Designing a minibinder for an Idiomarina DUF3293 protein

How can a small helical protein cover a surface that mixes greasy side chains with charged groups and exposed backbone? Nonpolar patches reward a close fit, while polar groups need new partners to replace the water they lose. This is the problem posed by a site on the DUF3293 domain-containing protein from Idiomarina.

The target sequence, which may be one domain of the protein: MDKQLMQAYQATNYVIDTQPPVTVRIGQSARALLKSATAIRSLSIITGYNPRSHRVSDAVNAAAHQRLRTAIHAVPGADIMATSVAQDPNQQWPDERGFLVANLSMEALSVLARGFDQHAVVWMPAPEFIAEVVVVDSSIA

The starting minibinder, 83 residues long: PPLTPEEEREYVLRSLVASLDILYYYAGERSREELERRMRRIVEEAREEFRDDPEGFREYRERVRERVDDEEFLELFLEIARE

This is the structural model for those sequences.
Amino acid sequence: MDKQLMQAYQATNYVIDTQPPVTVRIGQSARALLKSATAIRSLSIITGYNPRSHRVSDAVNAAAHQRLRTAIHAVPGADIMATSVAQDPNQQWPDERGFLVANLSMEALSVLARGFDQHAVVWMPAPEFIAEVVVVDSSIA
Amino acid sequence: PPLTPEEEREYVLRSLVASLDILYYYAGERSREELERRMRRIVEEAREEFRDDPEGFREYRERVRERVDDEEFLELFLEIARE
């Protein structure tokens, strides 16, 4: 992973559209997002916006967002809990919409991220649900 | 730097194929009825995307044909994705 790209992920505010909203940051626990009495094995954040960190038109981003929703629904046992917005606090990059998803395996996340040309995903496994950046496809050129 | 229109088209095509790849990867964990229902949804998204681009839809079909080696899955896909 490029050092600058890793720093960008670490600086990002991942705003989850729960009530009230919850902001997730790399290195922090996402346990505040857990509903009571649920058997959640992992949380993850994934986007279809701006493949390989290149801007695309708003129409392409919106369509990719919908396609990503459909792809996640094709994974047995996965549960879209909320939408997310990745916000650059330095305002050097536009907001990117994505999904907070329960119970995706790392394998499923890898297939999804590769299909949507994403460098990495946010992975928050049980029991601590600490958010970490996981590089998924370093071979994207 | 933004993608060119050609690169955007390639991304659209790849992301549509990715939805089908996920369904194929998990095909054995679903009933036949549920598999077919989800496949129709995915193919409908591809039809909408290539509504005015029949060559694009044809290319989508060929990429799926190249990636799927299960005969029953492919036959179902080709029926649903017929032009």

The binder meets the target mainly through its first helix, helped by the flanking loops and second helix. Each trial makes one or more swaps in the parent, meaning the best design so far. All structures and effects described here are computed predictions, not measurements. Target residues are always identified as such, and all others belong to the binder.

Trial 1. Problem: What happens with P1L and P2A in the opening loop, Y26R in helix 1 and E45K in helix 2? Solution: The predicted effect is strongly negative. Arg26 loses the hold Tyr26 has on target Val75 and Pro76. Lys45 gives up a hydrogen bond to target Thr70 and brings positive charge beside target Arg67, while the opening loop loses backbone hydrogen bonds. Any of these changes could contribute.

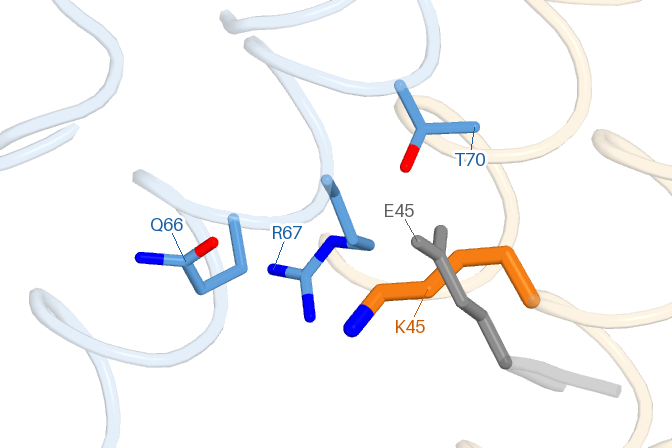
E45K beside target Gln66, Arg67 and Thr70, with the old side chain gray, the new one orange and target residues blue. In every panel, a dashed line is a polar contact in that particular model; the text counts only contacts that most of the models share.

Trial 2. Problem: What does R30W do in the loop after helix 1? Solution: It comes out ahead in the prediction and becomes the parent. Arg30 hydrogen bonds to the backbone of target His73 and Ala74. Trp30 keeps only the latter bond, but rests against target Ala74 as well as Pro76. A broad ring plausibly covers these small nonpolar residues better than a flexible, charged chain.

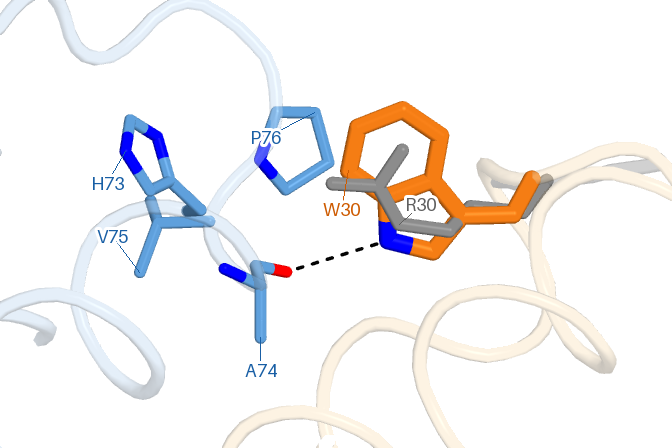
R30W with target His73, Ala74, Val75 and Pro76.

Trial 3. Problem: How do E8V, Y11W, S15N and Y26W, all in helix 1, fare together? Solution: The prediction is about level, so the parent stays. Val8 and Trp11 lose hydrogen bonds to the backbone of target Ser57 and Gly48, while Trp11 and Asn15 form new ones with target Asp117 and Gly115. Trp26 covers the same residues as the tyrosine. Gains and losses may cancel.

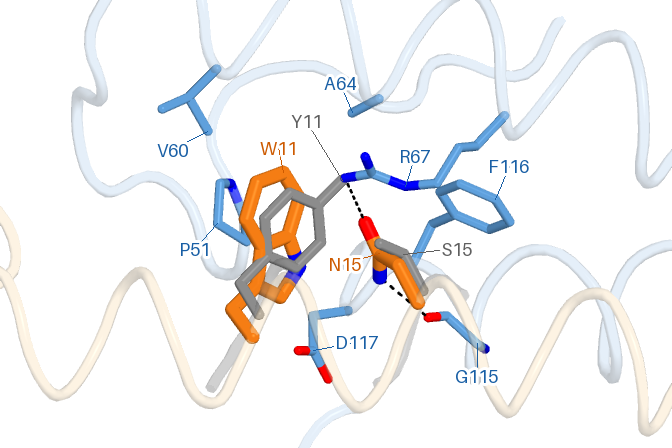
Y11W and S15N among target residues including Pro51, Arg67, Gly115 and Asp117.

Trial 4. Problem: What follows from R14Q in helix 1 and E45N in helix 2? Solution: Predicted binding hardly changes, and neither swap is kept. Gln14 loses the salt bridge to target Asp117 but hydrogen bonds to the backbone of target Arg114 and Gly115. The shorter Asn45 makes less contact, yet still bonds to target Thr70. Neutral polar groups seem able to stand in for this pair of charges.

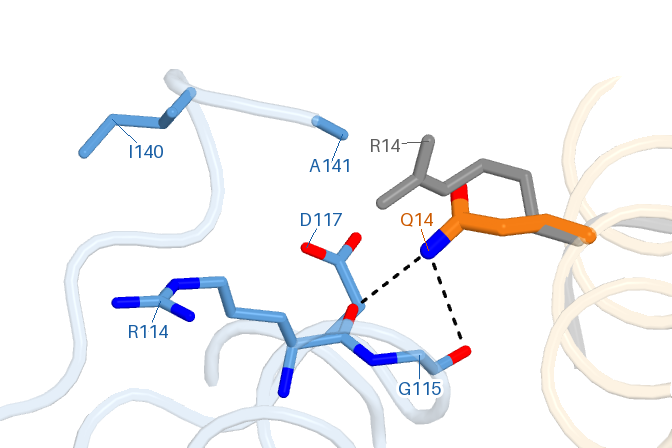
R14Q near target Arg114, Gly115 and Asp117.

Trial 5. Problem: Does E49Q in helix 2 make a difference? Solution: The predicted effect is neutral, and the parent stands. The salt bridge from Glu49 to target Arg67 becomes a hydrogen bond from a similarly sized amide, suggesting that a polar partner is enough here.

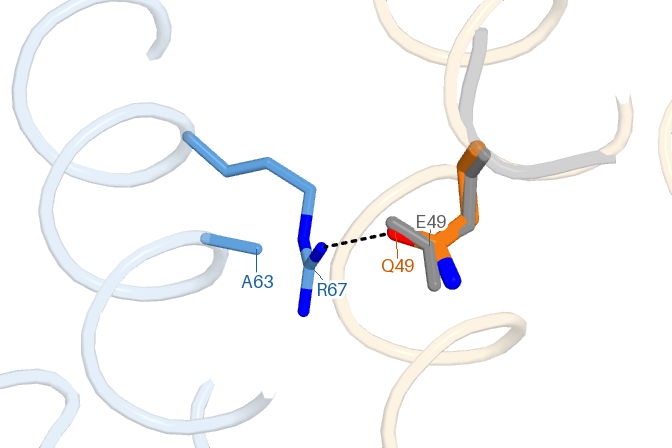
E49Q with target Ala63 and Arg67.

Trial 6. Problem: How does helix 1 take L23M and Y26L? Solution: This design is expected to be a much weaker binder and is dropped. Met23 only grazes target Ala74, where Leu23 sits snugly. Leu26 still meets target Val75 and Pro76 but no longer reaches target Ala108. Poorer coverage of this nonpolar patch is a likely cause, despite new contacts elsewhere, though the swaps cannot be separated.

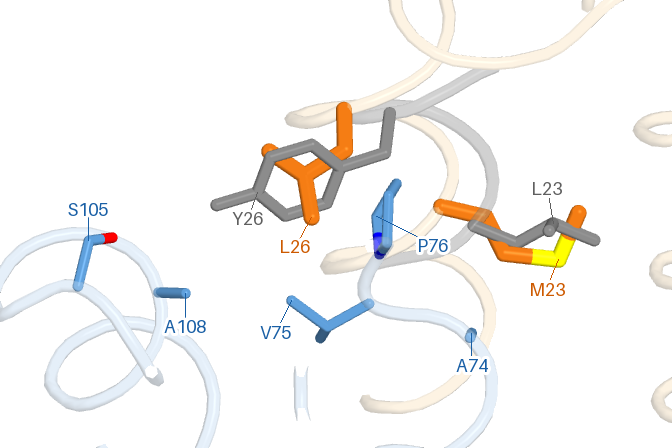
Y26L and L23M near target Ala74, Val75, Pro76 and Ala108.

Trial 7. Problem: What does P1Y do at the tip of the opening loop? Solution: It roughly ties with the parent in the prediction and is not kept. Tyrosine, like proline, touches target His54 and hydrogen bonds to it through the backbone, so the larger ring adds no new partner.

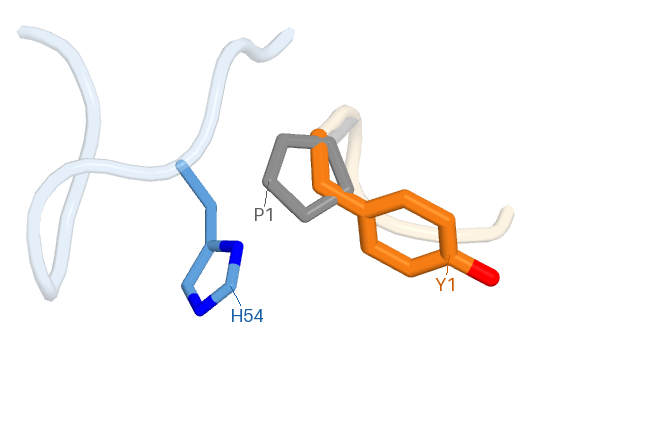
P1Y beside target His54.

Trial 8. Problem: What about Y11W alone in helix 1? Solution: Expected binding is much the same, and Tyr11 stays. Tryptophan retains contact with target Pro51, Val60, Ala64 and Asp117, but loses target Phe116 and the hydrogen bond to the backbone of target Gly48. That bond appears dispensable.

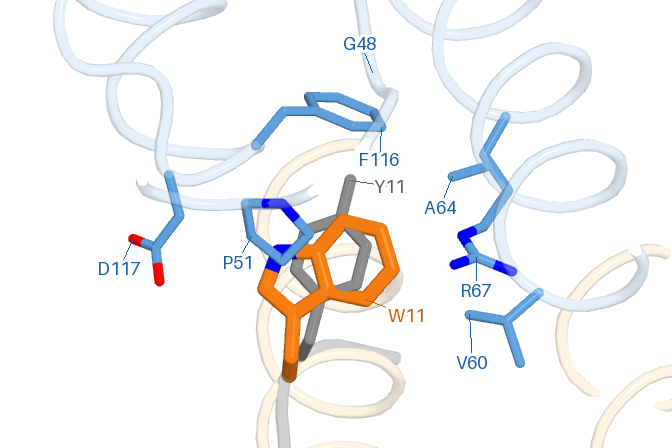
Y11W among target residues including Gly48, Pro51, Phe116 and Asp117.

Trial 9. Problem: What comes of L20M and I22L in helix 1? Solution: The pair is predicted to stabilize the complex, and both are carried forward. Leu22 keeps target Val111 and Leu112, and trades target Ala74 for Val75 and Ala108. Leucine branches farther from the backbone than isoleucine, which may suit both this hydrophobic patch and the helix. Position 20 has no lasting target contact before or after, though an indirect contribution remains possible. Elsewhere, Val12 and Glu49 settle against target Arg67.

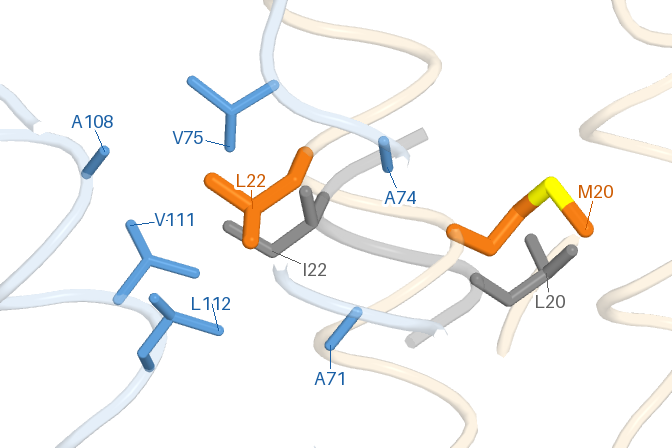
I22L and L20M, with target residues including Val75, Ala108, Val111 and Leu112.

Trial 10. Problem: How do the smaller side chains of D21S and L23A fare in helix 1? Solution: The prediction barely moves, so the parent remains. Asp21 only brushes target Val111, leaving serine little to lose. Ala23 gives up most of the contact with target Ala74, while Arg41 gains contact with target Thr70. Leucine's bulk seems unnecessary at 23, at least in this pairing.

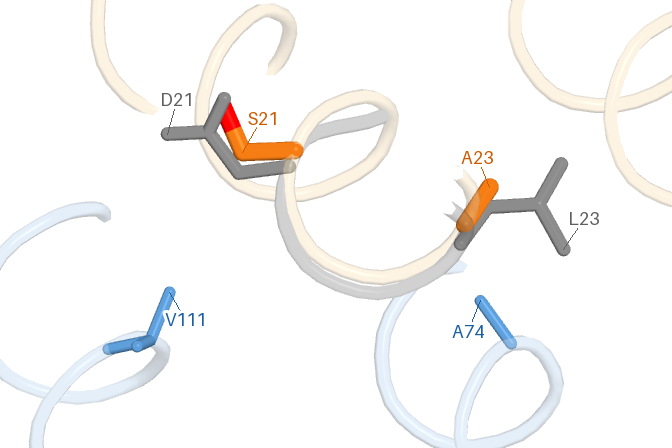
L23A and D21S with target Ala74 and Val111.

Trial 11. Problem: What does S19F do midway along helix 1? Solution: It comes out far behind in the prediction and is discarded. Ser19 lies against target Ala71. The phenyl ring also reaches target Thr70, but Val12, Arg14 and Leu23 lose interactions with target Arg67, Arg114 and Ala74, respectively. The ring probably wedges the helix away from a close approach.

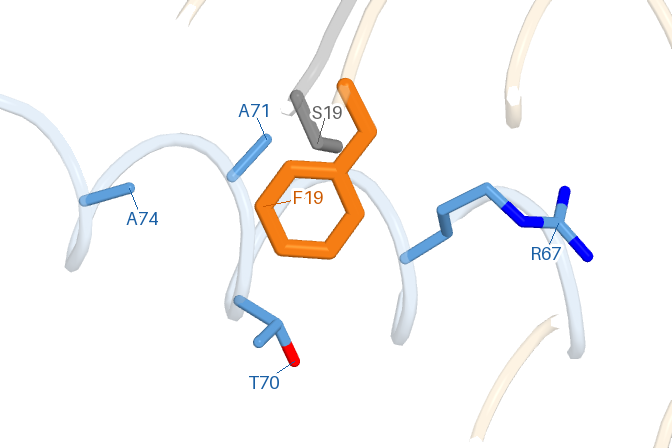
S19F facing target Arg67, Thr70, Ala71 and Ala74.

Trial 12. Problem: What results from P2Q in the opening loop with Y11I, S19A and E29I in helix 1? Solution: The predicted effect is positive, and all four enter the parent. Ile11 keeps target Pro51 and adds Arg52, giving up target Gly48, Ala64 and Phe116. Ala19 and Ile29 still meet target Ala71 and Pro76, now matching nonpolar with nonpolar, which may help. Position 2 remains marginal, and Tyr25 loses its hydrogen bond to target Glu107. No single swap can take the credit.

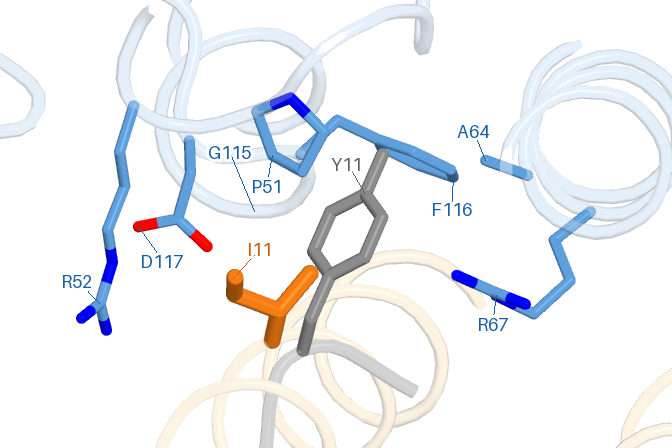
Y11I with target residues including Pro51, Arg52, Ala64 and Phe116.

Trial 13. Problem: How does L22Y in helix 1 fare? Solution: It is predicted to destabilize the complex greatly, so Leu22 stays. Tyrosine hydrogen bonds to the backbone of target Val111 and Leu112 but loses target Val75 and Ala108. Meanwhile, Arg14, Ser15 and Trp30 lose their hydrogen bonds to target backbone. The longer, polar ring seems to fit only by disturbing the interface on either side.

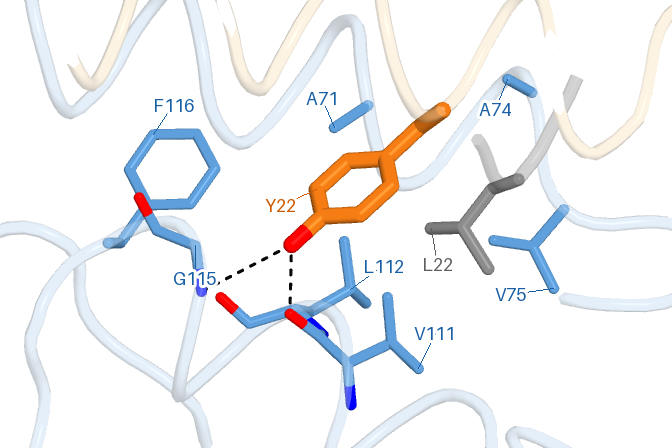
L22Y among target residues including Ala71, Val75, Val111 and Leu112.

Trial 14. Problem: What does L3I do in the opening loop? Solution: The prediction is essentially unchanged, and the swap is left behind. Ile3 keeps target His54 and adds Val56, while Arg41 loses contact with target Thr70. Extra contact at this edge seems to count for little.

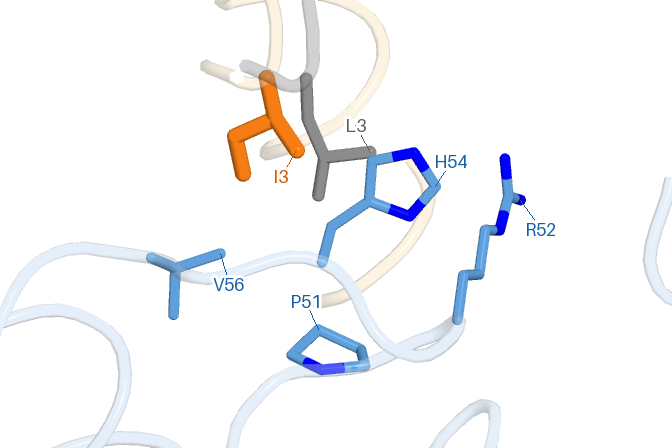
L3I near target Pro51, Arg52, His54 and Val56.

Trial 15. Problem: What happens when P1F in the opening loop accompanies L22Y in helix 1? Solution: The design falls far behind in the prediction and is set aside. The binder cannot be placed reliably, so contacts cannot explain the result. Tyr22 is the likelier cause, given its effect alone in trial 13.

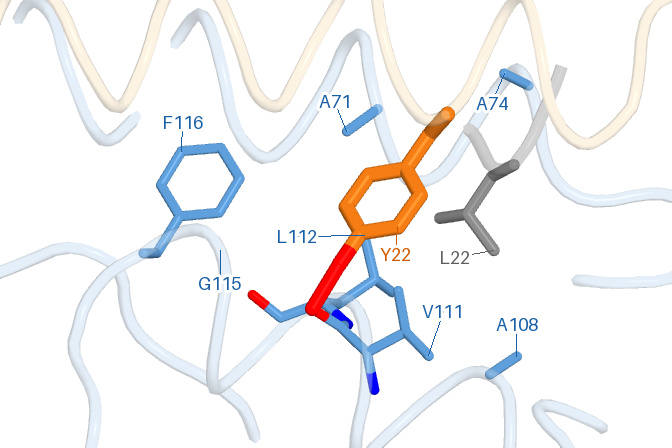
L22Y with target residues including Ala71, Ala108, Val111 and Leu112.

Trial 16. Problem: What do L23F and Y26F bring to helix 1? Solution: A much weaker binder is expected, and the parent is retained. Both rings keep the old partners, target Ala74 for position 23 and target Val75 and Pro76 for 26. However, Trp30 loses its hold on target Ala74, and Arg38 its hydrogen bond to the backbone of target His73. Crowding by Phe23 could be responsible, as could the missing hydroxyl at 26.

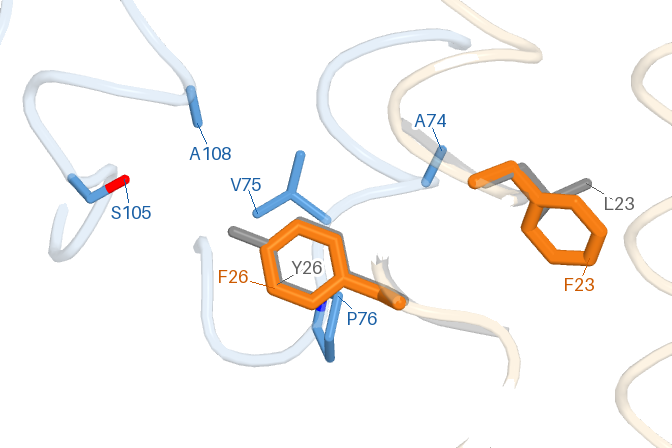
Y26F and L23F near target Ala74, Val75 and Pro76.

Trial 17. Problem: How do L3A in the opening loop, I11V and A19M in helix 1, and E49L in helix 2 combine? Solution: Their predicted effect is sharply negative, and none is kept. Ala3 shifts from target His54 to Arg55 and Val56, Val11 loses target Arg52, and Leu49 cannot form the salt bridge to target Arg67. Met19 leaves target Ala71 for Arg67 and Thr70. Val12 and Leu23 lose contacts as in trial 11, making bulk at 19 one suspect among several.

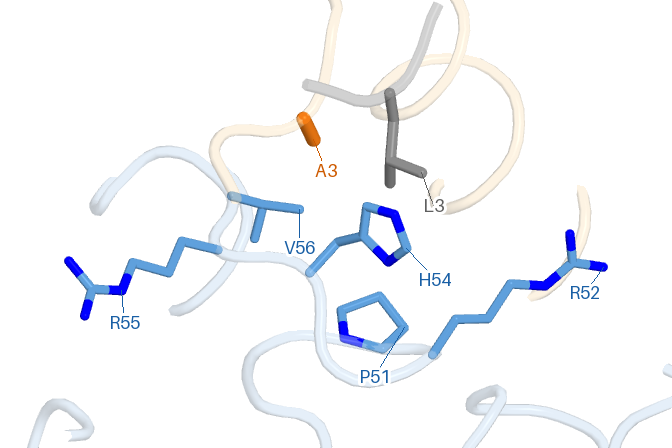
L3A beside target residues including His54, Arg55 and Val56.

Trial 18. Problem: What does I29L change at the end of helix 1? Solution: The two designs are about even in the prediction, so Ile29 remains. Either side chain leans on target Pro76, and the position of the branch appears unimportant here.

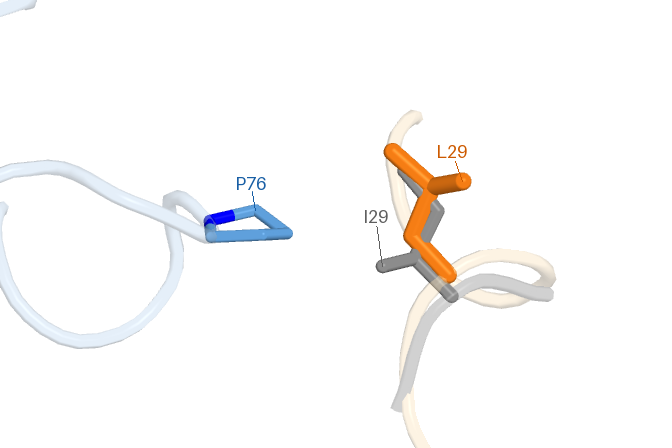
I29L beside target Pro76.

Trial 19. Problem: What follows from L22P in helix 1 and E45H in helix 2? Solution: The pair is predicted to destabilize the complex severely and is not adopted. Pro22 gains target Ala74 but loses Ala108 and Val111, and Val12, Ala19 and Glu49 also lose contacts. His45 preserves the hydrogen bond to target Thr70. Proline lacks the backbone NH that a helix relies on, making it the likelier culprit, although neither swap is tested alone.

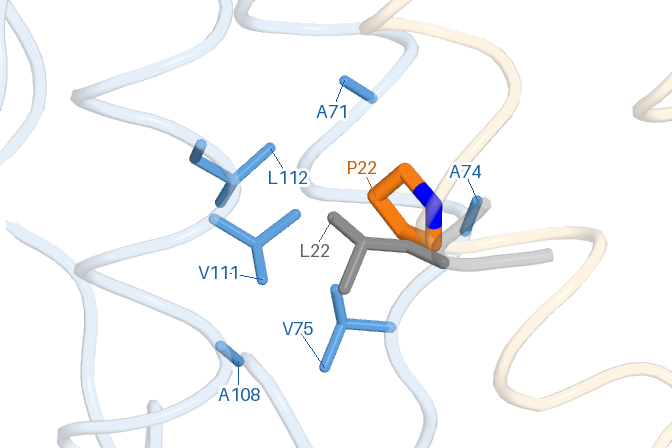
L22P among target residues including Ala74, Val75, Ala108 and Val111.

The best design overall is the parent from trial 12, carrying P2Q, Y11I, S19A, L20M, I22L, E29I and R30W. It comes out far ahead of the start in the prediction, and its interface is modelled with confidence.

Its sequence: PQLTPEEEREIVLRSLVAAMDLLYYYAGIWSREELERRMRRIVEEAREEFRDDPEGFREYRERVRERVDDEEFLELFLEIARE

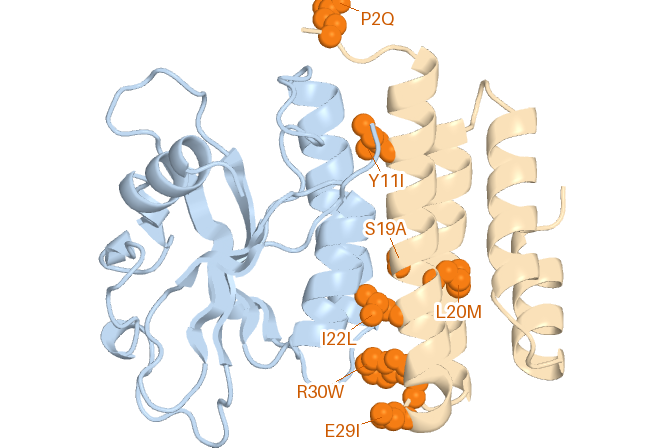
The whole final complex, with the target pale blue, the binder pale orange and side chains that differ from the start as orange spheres.

So what does this target want? The predictions favor a helix with a closely fitted, largely nonpolar face. Leucine at 22 is the best option tried against target Val75, Ala108, Val111 and Leu112. Position 19 favors a small residue, such as alanine, opposite target Ala71. Around target Pro76, the favored set is tyrosine at 26, isoleucine or leucine at 29, and tryptophan at 30. Tryptophan also appears tolerable at 26, though it is tried only alongside other swaps.

Polar contacts border this core. Arg14 and Ser15 engage the target stretch from Arg114 to Asp117, while Ser15, Glu45 and Glu49 gather around target Arg67 and Thr70. The predictions accept neutral amides at 14, 45 and 49, so hydrogen bonding may matter more there than charge. Ile11 covers target Pro51 and Arg52, and both that position and the opening loop tolerate some variety.

The predictions most clearly disfavor phenylalanine at 19 and tyrosine at 22. Combined swaps also warn, less directly, against proline at 22, methionine at 19, methionine or phenylalanine at 23, arginine, leucine or phenylalanine at 26, and lysine at 45 or leucine at 49 beside target Arg67. Above all, they favor side chains that fit the core without lifting their neighbors off the target.